Scientist: The target is the YchJ-like middle NTF2-like domain-containing protein from Thalassospira lucentensis.

Target sequence: MPDSSETDLCPCGSSRRFDHCCGRFLSGADYPSTAEELMRSRYCAFVLRNGAYLSDTIAAENRGAFDAKSIERDQTDWIGLEIIDRKAGGLLDQTGQVEFIARFNENGQHHHLHERSNFERRAGKWVYVDGDFPYANGIKPGAAPQRVGRNDPCPCGSGKKFKKCCG

Starting binder: QTVFEKALEKMTPEEQAEARVLQKHARFGRADLRKAFRELSEALASGDESRIRALIAKLEKLAEKSDDEVEKIVLQRMIALLRSFLARR

The two are predicted to dock like this:
Amino acid sequence: MPDSSETDLCPCGSSRRFDHCCGRFLSGADYPSTAEELMRSRYCAFVLRNGAYLSDTIAAENRGAFDAKSIERDQTDWIGLEIIDRKAGGLLDQTGQVEFIARFNENGQHHHLHERSNFERRAGKWVYVDGDFPYANGIKPGAAPQRVGRNDPCPCGSGKKFKKCCG
Amino acid sequence: QTVFEKALEKMTPEEQAEARVLQKHARFGRADLRKAFRELSEALASGDESRIRALIAKLEKLAEKSDDEVEKIVLQRMIALLRSFLARR
């Protein structure tokens, strides 16, 4: 198989070849023209462990909390990306929202993230600002701590005994 | 070796799986969650129980102030992970 990656489909789920889709943006040959293009390229950067691209495309005020090095070592098994909705974020817009679901495997189980992400055009380029979770995204109260007795109050805060709640 | 990798070495496999799920939610969430998860990683990597307890208190205050239910859930699960670690010591 050629190692050029021009024949591989883009991980973003567009059904286009990577080099004709997000690969243009990750290589720096082009810049995303829309918020959706930026969002798709950031997903691909997670898949390809490109921490620099992710750091460079976060709004500067939010960049300090981002750990680009941890991305480069991340072994997450990303399964796919689905775009749910878009509001603004077009060629003439200065702001935009993209709602998406990103799916991954962890410890033999399927997980997903459902986020509505906010984007802005700054100095002519789209950047990711911040995101909301429009739905619970399958995230649940945590597992009980070790050594919780069956008749102890449940650590989830329900007021029920552990065995009658999270046990 | 990253700080997160150092933290993982001190966790059980179940805690590690939880930490990895929380990491994804923090990366896509608000900046407050990204910062909270970074502090969680640093505290666990240190193994310092007083630092971990201080972080639990800080996260409890953040969760109480939050108006976002998903953010509250993520913060509460971070707290639970830290408490699981302390309970084994």

Colleague: Every structure and binding effect here is a model's prediction, with nothing measured.

Scientist: In the binder, V21 sits against the target's E106 and H111, R30 forms a salt bridge with target D132, and R88 has no steady partner. How does V21→Y + R30→V + R88→Y rank against the start?

Colleague: Far below it in predicted binding, so the start remains the running best. No reliable pose emerges, leaving no contacts to explain the drop.

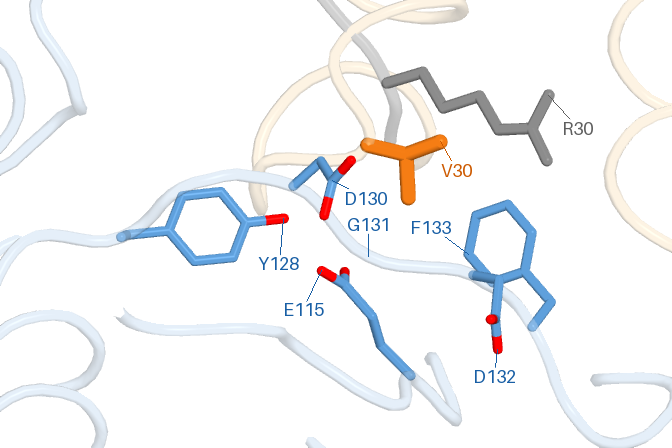
R30→V near target D130 and D132, with the old side chain gray, the new one orange and target residues blue. Throughout, dashed lines are the polar contacts of just the one model drawn; only those that persist from model to model count as bonds in the text.

Scientist: Does R30→K, in that loop facing target D132, hurt binding?

Colleague: No, it is predicted to help, and becomes the running best. Lysine pairs with target D130 instead, so the shorter positive side chain may fit this acidic patch better.

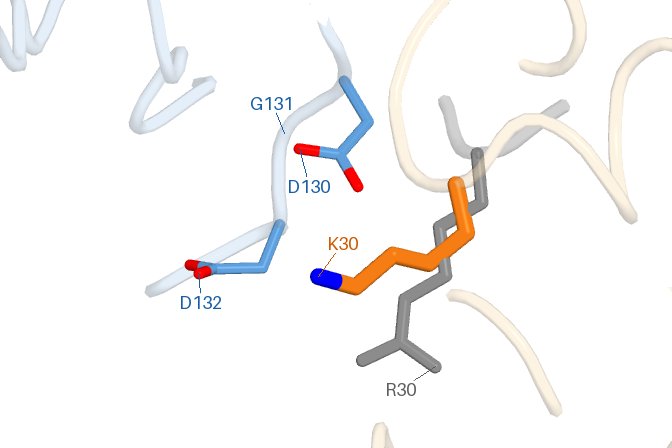
R30→K beside target D130, G131 and D132.

Scientist: What's the likely effect of V21→N + R27→N? Both are in helix 2, where R27 touches target I71 and pairs with D74.

Colleague: A predicted loss in binding. N21 only grazes the target, and N27 meets target F46 but gives up I71 and the salt bridge. Small polar side chains probably cover these surfaces poorly.

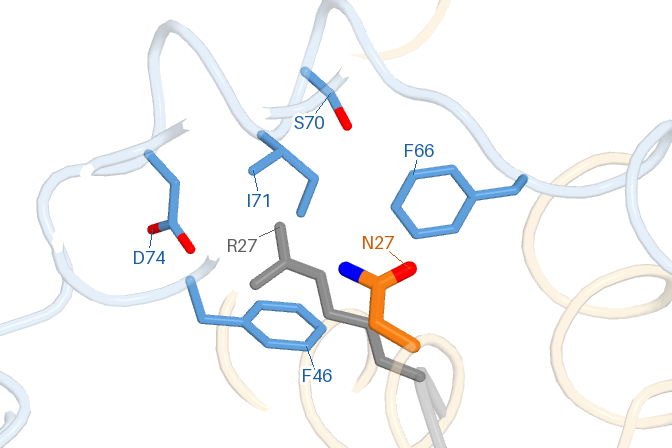
R27→N near target F46, I71 and D74.

Scientist: The binder's loop residue F28 nestles among target F46, F100, L113, E115 and F133. Where does F28→V rank?

Colleague: Below the running best, as modelled. Valine keeps only E115 and F133, and neighboring binder G29 loses backbone hydrogen bonds. Valine seems too short for this largely hydrophobic pocket.

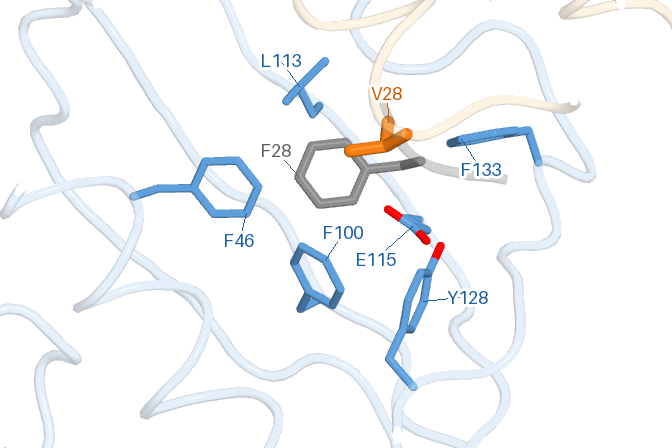
F28→V among target F46, F100, L113 and F133.

Scientist: Does V21→I + R27→W + D68→N hurt? Besides the helix 2 sites, this changes loop residue D68, which touches target F133 and hydrogen-bonds to its backbone.

Colleague: No, predicted binding improves greatly, and this becomes the running best. I21 keeps valine's partners, N68 keeps the hydrogen bond, and W27 spreads across target F46, I71, D74 and W78. The broad ring plausibly suits that aromatic patch, though no mutation can be credited alone.

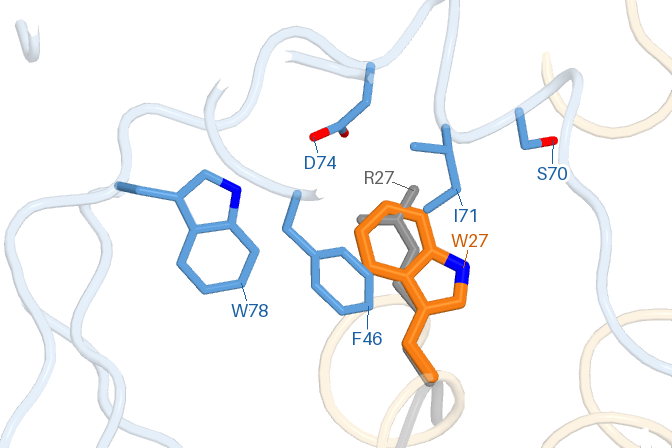
R27→W with target F46, I71, D74 and W78.

Scientist: What should I expect from H25→Y + A80→D? H25 in helix 2 lies against target L113 and I139, while A80 in helix 5 brushes target A144.

Colleague: A predicted gain, and we carry both forward. Y25 adds contact with target F133 and hydrogen bonds to the backbones of H112 and G138. D80 stays marginal, so the larger ring is the likelier contributor, though that is inference.

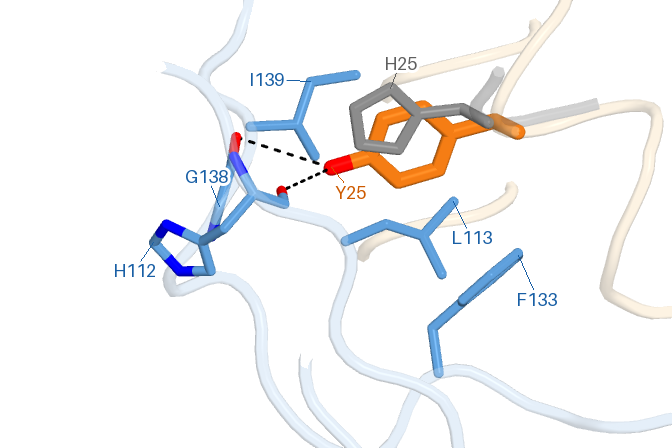
H25→Y with target H112, L113, F133, G138 and I139.

Scientist: E14 in helix 2 grazes target P145, and K30 pairs with target D130. How does E14→K + K30→M compare?

Colleague: It falls below the running best in predicted binding. K14 finds no steady partner, and M30 rests on target D132 and F133 without a salt bridge. Losing the positive charge there may be the cost.

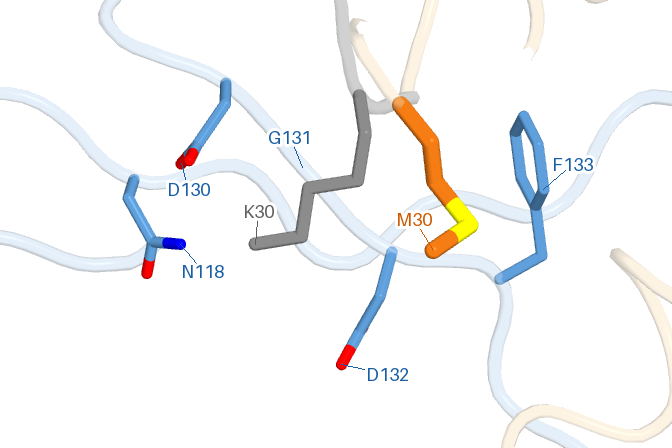
K30→M near target D130, D132 and F133.

Scientist: Does Y25→F + W27→F hurt, given Y25's hydrogen bonds and W27's reach from target F46 to W78?

Colleague: No, predicted binding is essentially unchanged, and the running best stays. F25 keeps the packing without the hydrogen bonds, and F27 retains target F46 and I71. That suggests ring packing matters more than the polar groups.

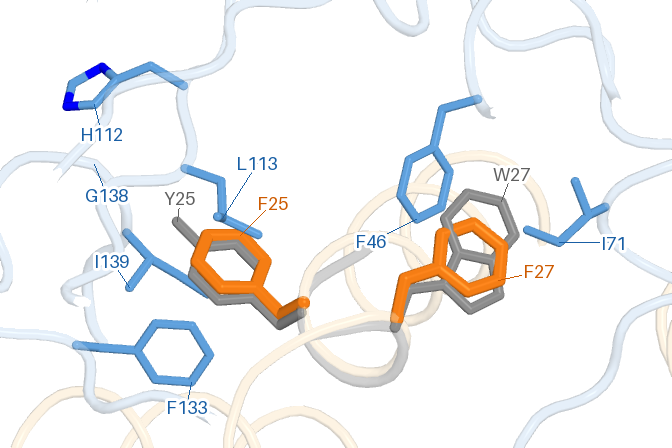
Y25→F + W27→F with target F46, I71, L113, F133 and I139.

Scientist: What's the likely effect of W27→E + N68→D, changing that same tryptophan and the asparagine bonded to target F133's backbone?

Colleague: The model predicts a loss in binding. E27 puts a charge against the target's hydrophobic F46, F66 and I71, while D68 sits near the like-charged target D132. Either could be unfavorable.

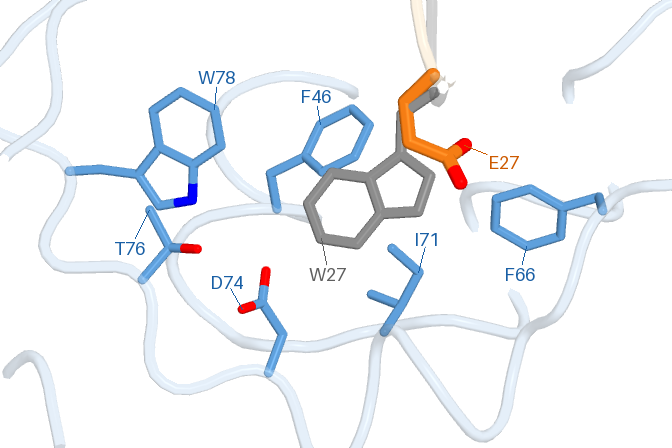
W27→E near target F46, F66, I71 and D74.

Scientist: F28 fills its pocket, and G29's backbone hydrogen-bonds to target E115, Y128 and G131. Where does F28→R + G29→F rank?

Colleague: Far below the running best, by prediction. R28 pairs with target E115 but loses F46 and F100 and approaches the positive R42. F29 touches target F133 but lacks glycine's hydrogen bonds. Both the charge and the added bulk probably disturb this snug loop.

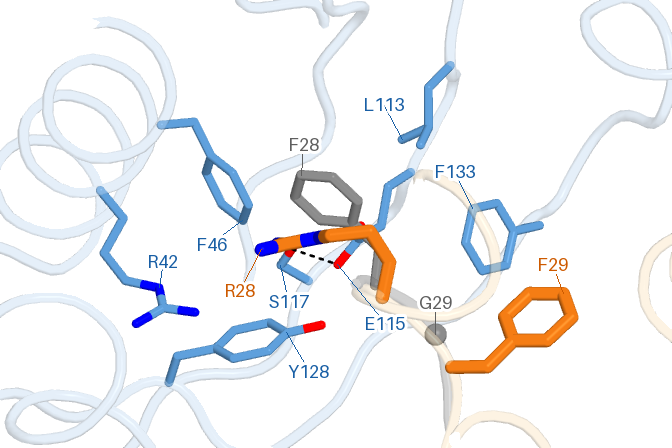
F28→R + G29→F near target R42, F46, E115, Y128 and F133.

Scientist: E5 in helix 1 pairs with target R73, K30 with target D130, and R34 in helix 3 leans on target A65 and F66. Does E5→N + K30→W + R34→E hurt?

Colleague: Yes, it hurts predicted binding badly. N5 hardly reaches R73, and W30 lies on target D132. E34 keeps its packing and adds a hydrogen bond to target D67's backbone. The lost salt bridges may be responsible, along with hydrogen bonds lost at binder G29.

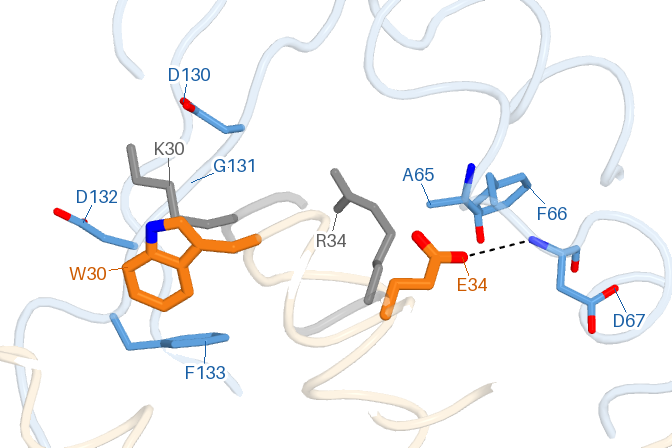
R34→E + K30→W near target A65, F66, D67, D130 and D132.

Scientist: What about E14→H + R34→L, at the sites by target P145 and by A65 and F66?

Colleague: No real change is expected, so neither is kept. H14 touches target C166, and L34 keeps arginine's packing, suggesting that position needs no charge. Binder K30 also loses its salt bridge, so that pairing may not be indispensable.

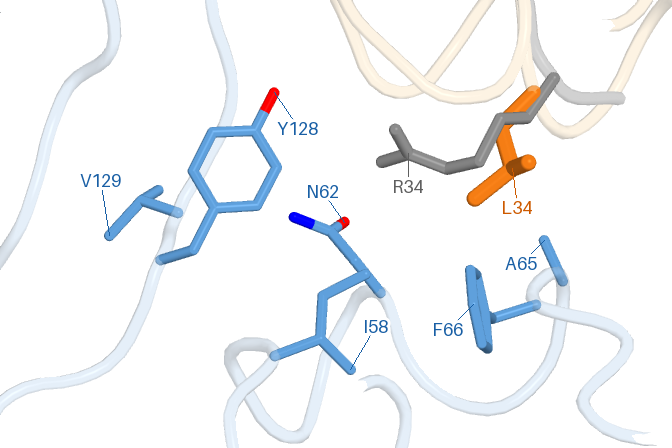
R34→L beside target A65 and F66.

Scientist: A17 in helix 2 rests on target N107. How does A17→M rank?

Colleague: Level with the running best in predicted binding, and it isn't adopted. Methionine still meets just N107, so its extra length apparently adds little.

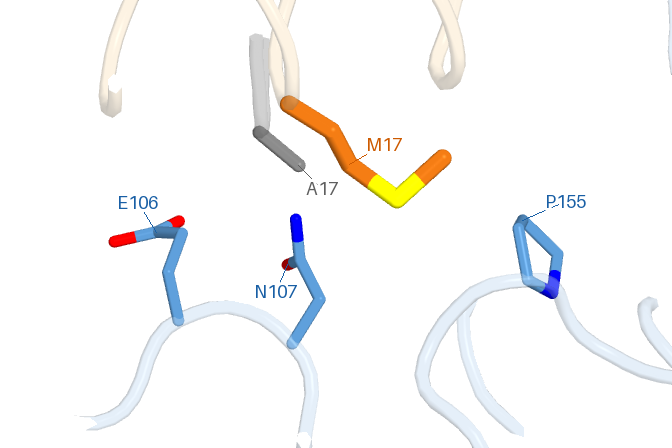
A17→M near target E106 and N107.

Scientist: Does A17→G + F28→L hurt, altering both that N107 contact and the pocket residue?

Colleague: No, modelled binding is about the same, and the running best stands. G17 only skims the target. L28 loses target F46 but keeps F100, L113, E115 and F133, so leucine seems to reach deep enough where valine does not.

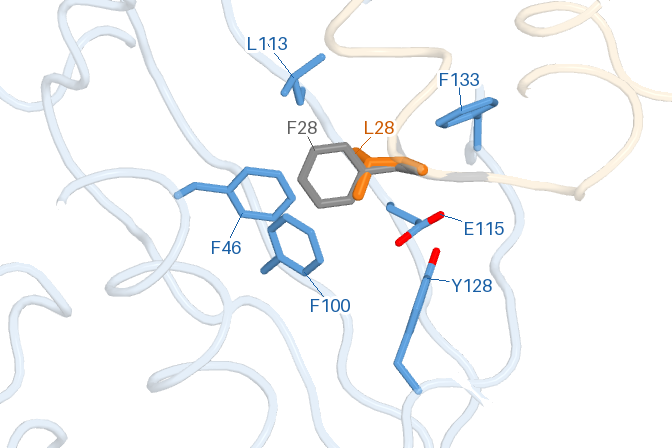
F28→L among target F46, F100, L113 and F133.

Scientist: What's the likely effect of T12→S, at a binder loop position with no steady target contact?

Colleague: No real change is predicted. Serine finds no partner either, as fits a position outside the interface.

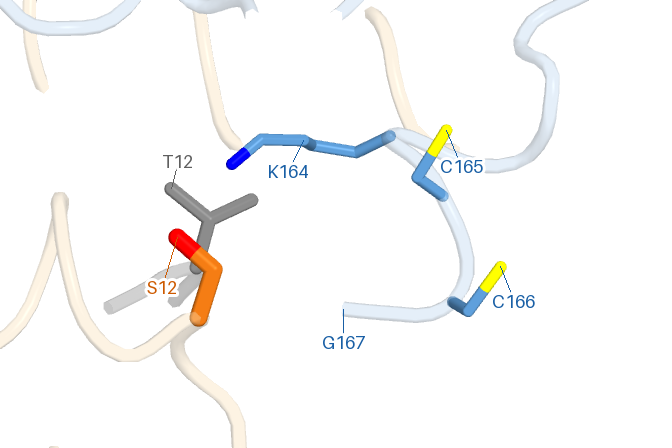
T12→S with target K164, C165, C166 and G167.

Scientist: Which design is best overall?

Colleague: The one carrying V21→I + H25→Y + R27→W + R30→K + D68→N + A80→D. Its predicted binding is far better than the start's, with a confidently modelled interface.

Final binder: QTVFEKALEKMTPEEQAEARILQKYAWFGKADLRKAFRELSEALASGDESRIRALIAKLEKLAEKSDNEVEKIVLQRMIDLLRSFLARR

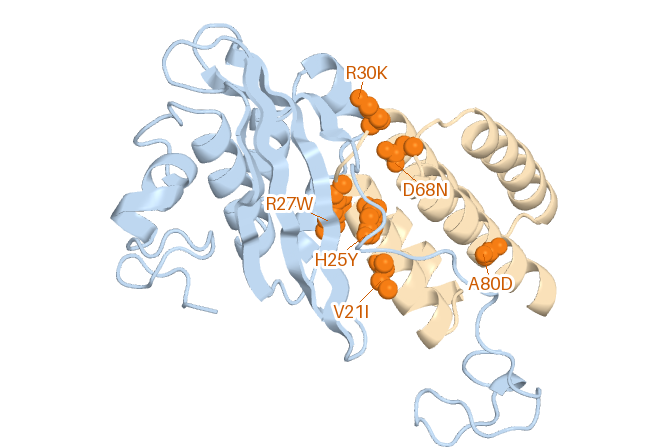
The final complex, with the target pale blue, the binder pale orange and side chains that differ from the start as orange spheres.

Scientist: So what does this target want from a binder?

Colleague: The predictions favor a hydrophobic center on helix 2 and the following loop. Binder position 28 needs phenylalanine or leucine to reach target F100 and L113. Aromatic rings suit position 27, against target F46 and I71, and position 25, against L113, F133 and I139. Isoleucine or valine fits position 21, and glycine at 29 seems to let the backbone bond to the target.

Around that center, the predictions favor lysine at 30, facing the target's aspartates, and perhaps neutral asparagine at 68 and glutamate at 5. Positions 12 and 17 look tolerant. The predictions argue against valine or arginine at 28, small polar or acidic residues at 27, bulk at 29 and hydrophobic residues at 30, though most of those warnings come from mutants with several mutations at once.